# Varying an antibody Fv against a DsrE protein

The target is a DsrE protein from Aquificota: MAKKKVVSIIKSNPFGWKTFEALRQAVGMALDHQVSVVFMRDGVFALTNWNPNLIGVPSFDKSIEALGMLNARIIVNKECLGDRGITKLKDFGVEIEILSKNEICQIINEAEVVITW

The starting Fv, numbered sequentially along each of its heavy and light chains: VH: QVQLQQSGPRLVRPSQTLSLTCAISGDSVDRNGALWSWIRQSPSRGLEWLGRTAYFSKWNNDYAVSVKSRITVNPDTSRNQFTLQLNSVTPEDTALYYCARSEIDMGGPGPWLFDYWGQGTLVTVSS VL: QSALTQPASVSGSPGQSITISCTGTSSDVMKSDDVNWYQQHPDKAPKVLLYEVSKRASGVSSRFSGSKSGNTASLTISGLQAEDQADYHCSSRLSIKDVVFGGGTKLTVL

Modelled complex:
């Protein structure tokens, strides 16, 4: 099977199951493909320090750590963080890239598959 | 079905290198997402993870802090196996040594659930 | 000196329920739901029992259940049977690059 460049865009806020499912799918795809996960809009809140277990959703830690181990890129939009007053991200122990809108557009333009959440 | 078959010497003198081999059938040592670990067990310490090798587009090795200066885990794709080398052993390294597999899967147990184990090799470090 | 503390032994009679605890020794241990349990019969390798606190591995009886509260995970065996006599080990992820096991608990079926 040919390895593809996949971008998964997470726009939805994390206060439901959508973000967890998006991350789980991204881990599965990263086993066979080059995956970039991009958090933008209200999706950026997924990377702040809060406890998903309080609303009955599993923690994102395991999935984010697996993405780092599988060499997937984890990207958050700089402008979306600024617009929401977010100055600190949770330390997941993996690299998280803070990129501009223009940098993210280039990544999306190079992708073979784009998935939105 | 995955099977892990261990081999290696059972008696090692202090200061020497302990070397063990784990042969894999039913899986591949270089399968993307599979992780291949060494774990030991002693009456005084219980189960202790030592280190692993894994192929994720390149070889990645991780070692427990307690043995990091003395341990090497090497894959061998031609024989479909991986090895443990533990240098400068002392009697405290006497233990039952296991090889074990874990893997990354979609939303599942992750890299720290060891689903297949070798039969175990009791290694005694003694003069 | 494991970062996870288990009782050295527990015992129970057939038909009873027993619980084995696994407690992190500091606030940095047991911080996630990546808690696994293994069963080990004499002269055998450990075998997966539960993962992610409470999920049963394939083929594991529903008599085995798990829970976690704070930094303590618990394995409960209901309807105790003679074949449950074994050693039980918990494990917890310390990081993506490290894992710790509890010291193990010997279960005796009376």
């Amino acid at each position: 099977m040919a390895k593809k460049k996949v971008v998964s865009i997470i726009k939805s806020n994390p206060f439901g199951w959508k973000t967890f499912e998006a991350l789980r799918q991204a881990v599965g795809m990263a086993l066979d493909h080059q995956v970039s996960v991009v958090f933008m809009r209200d999706g950026v809140f997924a990377l702040t320090n809060w406890n998903p277990n309080l609303i009955g959703v599993p923690s994102f830690d395991k999935s984010i750590e697996a993405l780092g181990m599988l060499n997937a890129r984890i990207i958050v939009n700089k402008e979306c963080l600024g617009d929401r007053g977010i100055t600190k991200l949770k330390d997941f122990g993996v690299e998280i890239e803070i990129l501009s809108k223009n940098e993210i557009c280039q990544i999306i333009n190079e992708a073979e598959v784009v998935i939105t959440w | 079905q995955v099977q892990l078959q261990q081999s290696g010497p059972r008696l090692v003198r202090p200061s020497q290198t302990l070397s063990l081999t784990c042969a894999i059938s039913g899986d591949s040592v270089d399968r993307n997402g599979a992780l291949w670990s060494w774990i030991r067990q002693s009456p005084s310490r219980g189960l202790e993870w030592l280190g692993r090798t894994a192929y994720f587009s390149k070889w990645n090795n991780d070692y427990a802090v307690s043995v990091k200066s003395r341990i090497t885990v090497n894959p061998d794709t031609s024989r479909n196996q991986f090895t443990l080398q533990l240098n400068s052993v002392t009697p405290e390294d006497t233990a039952l040594y296991y090889c074990a597999r874990s893997e990354i899967d979609m939303g599942g147990p992750g890299p720290w659930l060891f689903d297949y184990w070798g039969q175990g090799t009791l290694v005694t470090v003694s003069s | 000196q494991s970062a996870l503390t288990q009782p050295a032994s527990v015992s129970g009679s057939p038909g009873q329920s027993i619980t084995i605890s696994c407690t992190g020794t500091s606030s940095d241990v047991m911080k996630s739901d990546d808690v696994n349990w293994y069963q080990q019969h004499p002269d055998k390798a450990p075998k997966v029992l539960l993962y992610e606190v409470s999920k049963r591995a394939s083929g594991v009886s529903s008599r085995f259940s798990g829970s976690k509260s704070g930094n303590t995970a618990s394995l409960t065996i209901s309807g105790l049977q003679a074949e449950d006599q074994a050693d039980y080990h918990c494990s917890s992820r310390l990081s993506i690059k490290d894992v710790v096991f509890g010291g193990g608990t010997k279960l005796t079926v009376l």

All structures and effects on binding described here are computed, not measured.

## Round 1

Light Arg93Asp and light Ile96Asn, both in CDR-L3, are together predicted to be severely damaging. In the starting design, our first baseline, light Arg93 forms a salt bridge with target Glu65, and light Ile96 rests against target Glu65 and Met69. The variant cannot be placed reliably, but an aspartate facing a glutamate suggests charge repulsion. Neither change is kept.

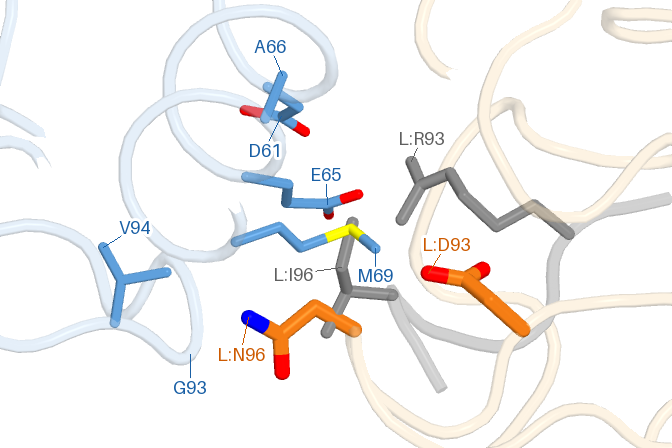
Light Arg93Asp and Ile96Asn, with old side chains in gray, new ones in orange and target residues, including Glu65 and Met69, in blue. Throughout, dashed lines are the polar contacts of just the one model drawn; the text goes by what most predictions agree on, which may be fewer bonds.

## Round 2

Light Ile96Thr is predicted to be tolerated. The smaller, more polar threonine gives up isoleucine's packing against target Glu65 and Met69 and finds no lasting replacement, so that packing appears dispensable. With nothing gained, the baseline stays.

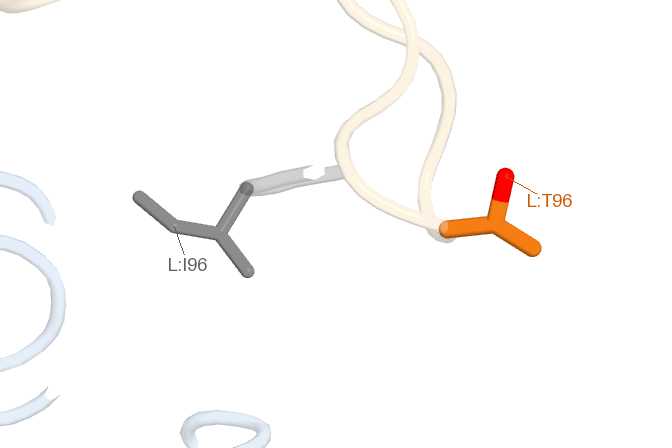
Light Ile96Thr, with the old binder laid onto the new pose and no target residue close enough to draw.

## Round 3

Light Arg93Gly is expected to reduce affinity. No dependable binding pose emerges, and glycine has no side chain to replace the salt bridge to target Glu65. Because the change comes alone, it suggests that this position matters more than light position 96. Arginine is retained.

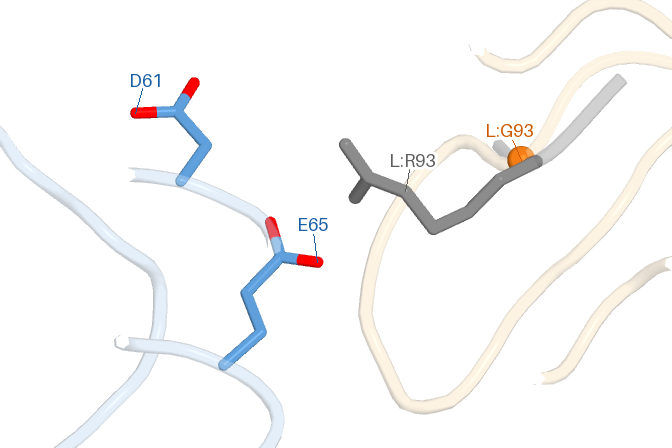
Light Arg93Gly beside target Asp61 and Glu65.

## Round 4

Pairing heavy Ile104Val in CDR-H3 with light Ile96Arg is expected to reduce affinity sharply. Both isoleucines lie against target Met69 in the baseline, and the heavy one also meets target Leu70. The variant's pose is uncertain. Shortening one hydrophobic side chain or putting a long, charged one beside this nonpolar patch could be responsible, and both changes are dropped.

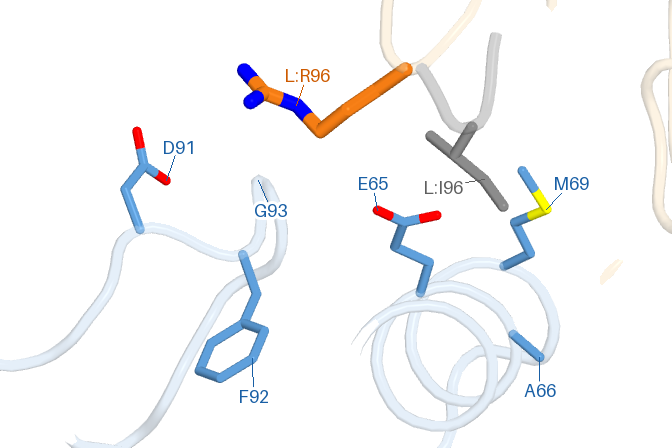
Light Ile96Arg near target Glu65, Ala66 and Met69.

## Round 5

Heavy Gly108Asp in CDR-H3 leaves predicted affinity about the same. Glycine only grazes target Lys62, whereas aspartate forms a salt bridge with it. However, light Asp34 loses its own bridge to that lysine, so the new pairing may simply replace an old one. The baseline stands.

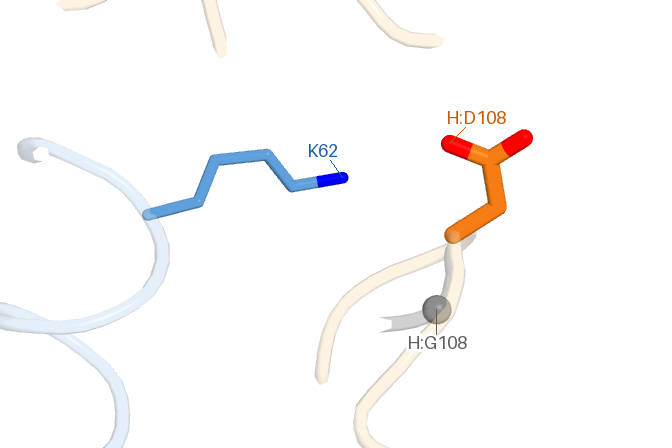
Heavy Gly108Asp next to target Lys62.

## Round 6

Heavy Ala54Tyr and heavy Ser57Asp, both in CDR-H2, are predicted to be advantageous. Tyrosine reaches target Met69, where alanine makes no consistent contact, and aspartate turns serine's marginal approach to target Lys3 into a salt bridge. Added packing and complementary charge are both plausible contributors, though their shares cannot be separated. This variant becomes the baseline.

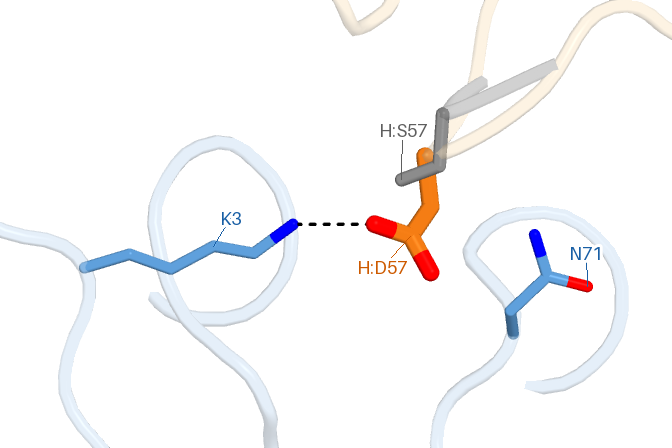
Heavy Ser57Asp with target Lys3 and Asn71.

## Round 7

Heavy Arg52Met in CDR-H2, combined with light Arg93Lys, is predicted to be neutral. Either side chain at heavy position 52 merely brushes target Met69. Lysine loses arginine's packing against target Glu65 but preserves the salt bridge, which may be why little shifts. Neither change is carried forward.

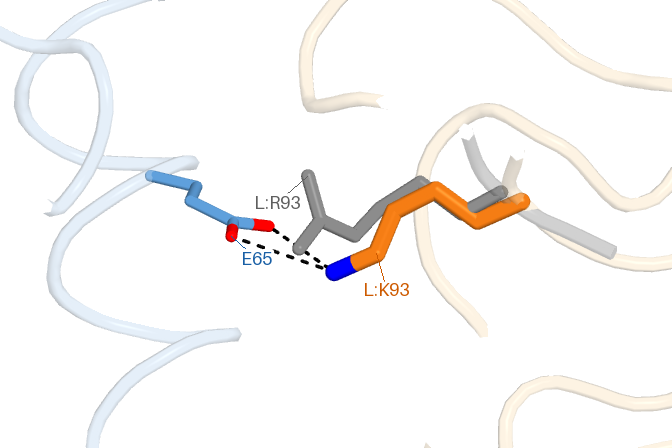
Light Arg93Lys beside target Glu65.

## Round 8

With heavy Gly33Leu in CDR-H1 and heavy Arg52Trp, expected affinity falls steeply. The original residues sit at the fringe of the interface, near target Leu31 and Met69 respectively. No trustworthy pose is available to explain the loss, although the bulky tryptophan might crowd neighboring loops. The pair is set aside.

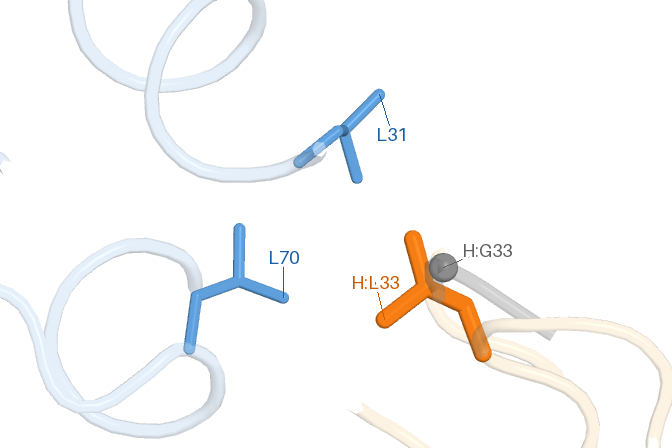
Heavy Gly33Leu near target Leu31 and Leu70.

## Round 9

Heavy Gly33Ile with light Ile96Tyr is predicted to be tolerated. Like glycine, heavy Ile33 hardly reaches target Leu31. The tyrosine keeps the packing against target Glu65 and Met69 and extends to target Gly93 and Val94, hydrogen bonding to the glycine's backbone. Other contacts appear too, but heavy Asn32 loses its hydrogen bond to target Leu31, and heavy Met106 leaves target Arg24 and Gly28. Gains and losses seem to cancel, and the baseline is unchanged.

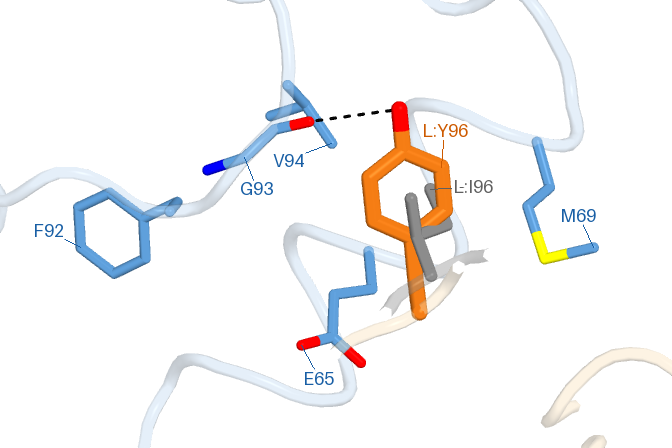
Light Ile96Tyr among target Glu65, Met69, Gly93 and Val94.

## Round 10

Light Arg93His is expected to enhance affinity greatly. Histidine still packs against target Glu65, but a hydrogen bond replaces the salt bridge. Heavy Trp112 now settles against target Lys62 and Glu65, and light Asp33 bonds to the backbone of target Ser59, while heavy Ile104 loses touch with target Ala66. The compact ring may satisfy the glutamate while leaving its neighbors room to approach. Histidine joins the baseline.

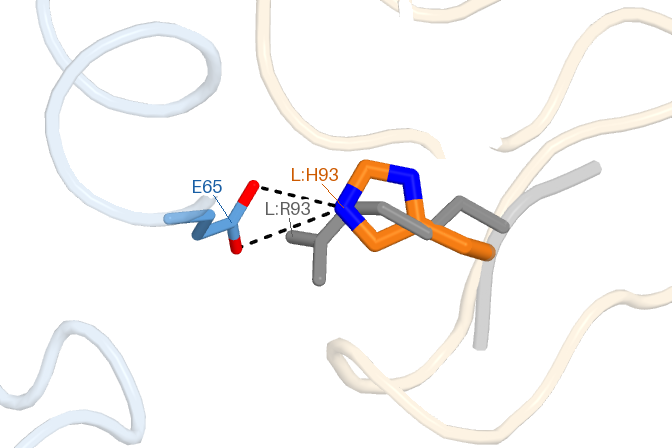
Light Arg93His with target Glu65.

## Round 11

Heavy Phe56Asp in CDR-H2 and heavy Gly107Asp in CDR-H3 are jointly predicted to be damaging. Phenylalanine lies across target Leu31, Leu70 and Asn71, while its replacement retains only Leu70. Heavy Asp107 forms a salt bridge with target Arg24, which glycine scarcely touches. The cost of holding a charge against a leucine may outweigh that gain, and hydrogen bonds to target Lys62 and Ser59 also disappear. Both changes are discarded.

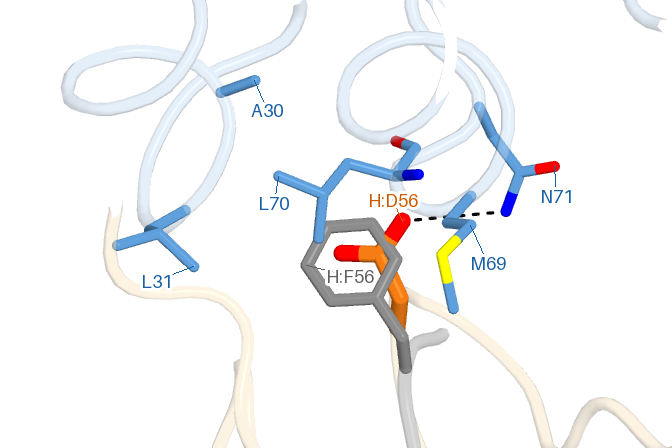
Heavy Phe56Asp near target Leu31, Leu70 and Asn71.

## Round 12

Light His93Lys lowers expected affinity. Lysine restores a salt bridge to target Glu65 at the expense of histidine's hydrogen bond and packing, and heavy Pro111 slips off target Met69. Lysine is tolerated in round 7, but there the comparison is with arginine. Shape apparently counts for more than positive charge at this position, and histidine stays.

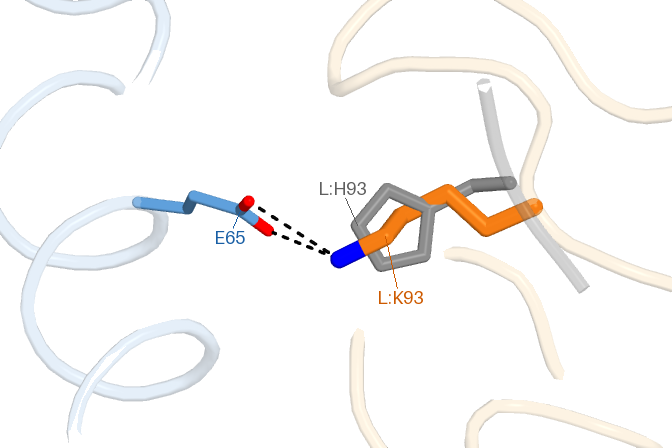
Light His93Lys next to target Glu65.

## Round 13

Together, heavy Phe56Ala and heavy Asp105Thr in CDR-H3 are expected to enhance affinity. Alanine gives up target Leu31 but still touches target Leu70, and its backbone hydrogen bonds to target Asn71. Threonine, like the aspartate before it, only skims target Val27 and Leu31. Heavy Ile104 regains target Ala66, while some contacts with target Lys62 and Ser59 vanish. These shifts do not clearly explain the improvement or single out either change. Both enter the baseline.

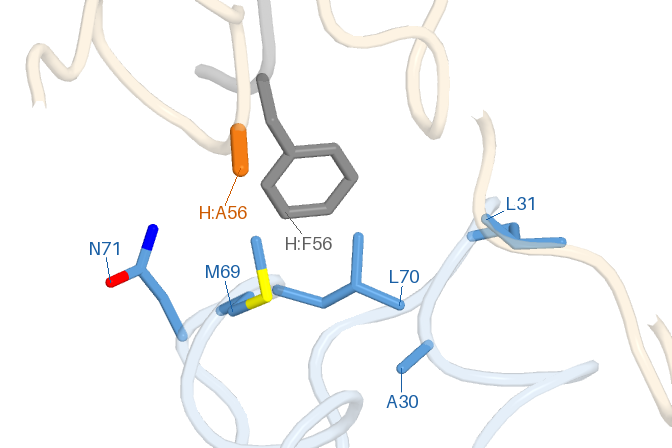
Heavy Phe56Ala beside target Leu31, Leu70 and Asn71.

## Round 14

Heavy Tyr54Phe plus heavy Ile104Arg is predicted to be highly damaging. In the baseline, the tyrosine packs against target Met69 and hydrogen bonds to its backbone, while the isoleucine nestles among target Ala66, Met69 and Leu70. The variant has no reliable pose. Forcing arginine into that hydrophobic patch is a likely cause, though losing the tyrosine hydroxyl may contribute. Neither change is adopted.

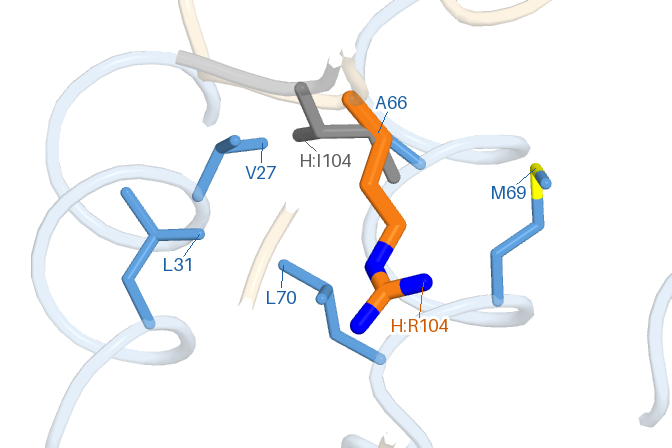
Heavy Ile104Arg, with the variant laid onto the earlier design's pose, near target Ala66, Met69 and Leu70.

## Round 15

On its own, heavy Gly107Asp is predicted to be tolerated. A glancing contact with target Arg24 becomes a salt bridge, but heavy Ile104 and Met106 lose packing against target Ala66 and Gln25 respectively. This points to heavy Phe56Asp as the likelier liability in round 11, although the baselines differ. Glycine is kept.

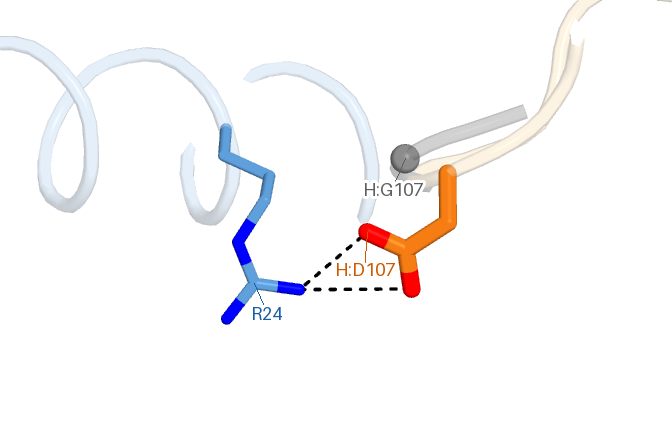
Heavy Gly107Asp with target Arg24.

## The resulting design

The best design is that of round 13, predicted to bind far better than the start. It carries heavy Ala54Tyr, Phe56Ala, Ser57Asp and Asp105Thr, along with light Arg93His.

Its sequence: VH: QVQLQQSGPRLVRPSQTLSLTCAISGDSVDRNGALWSWIRQSPSRGLEWLGRTYYADKWNNDYAVSVKSRITVNPDTSRNQFTLQLNSVTPEDTALYYCARSEITMGGPGPWLFDYWGQGTLVTVSS VL: QSALTQPASVSGSPGQSITISCTGTSSDVMKSDDVNWYQQHPDKAPKVLLYEVSKRASGVSSRFSGSKSGNTASLTISGLQAEDQADYHCSSHLSIKDVVFGGGTKLTVL

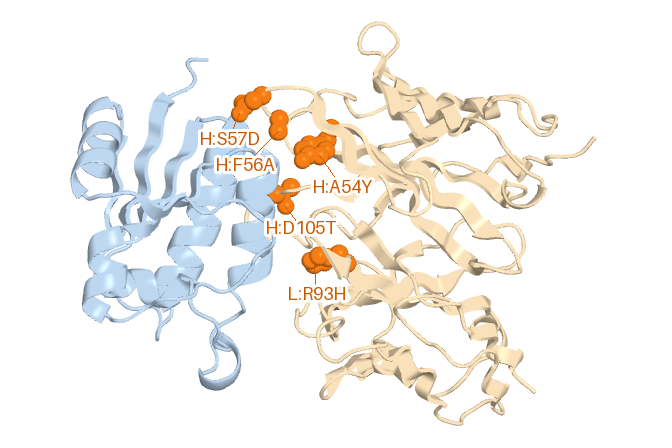
The whole final complex, with the target in pale blue, the binder in pale orange and side chains that differ from the start as orange spheres.

## What this target wants from a binder

The predictions favor hydrophobic cover for the helical patch formed by target Ala66, Met69 and Leu70. In the confidently modelled final interface, heavy Ile104 spans this patch, joined by heavy Tyr54, Ala56 and Pro111 and the more permissive light position 96. Heavy Met106 covers a second helix at target Arg24, Gln25 and Gly28.

Around that core, they favor well-fitted polar partners. The clearest preference is for histidine at light position 93, facing target Glu65 with heavy Trp112 alongside. Acidic residues meet the target's lysines: heavy Asp57 pairs with target Lys3, and light Glu52 with target Lys62. Extra aspartates at heavy positions 107 and 108 add salt bridges without predicted benefit.

The predictions argue against replacing light His93 with a long basic residue or stripping that position to glycine. More tentatively, since these changes come in pairs, they disfavor an acid facing target Glu65, tryptophan at heavy position 52, and charged side chains against the hydrophobic patch at heavy positions 56 and 104 or light position 96.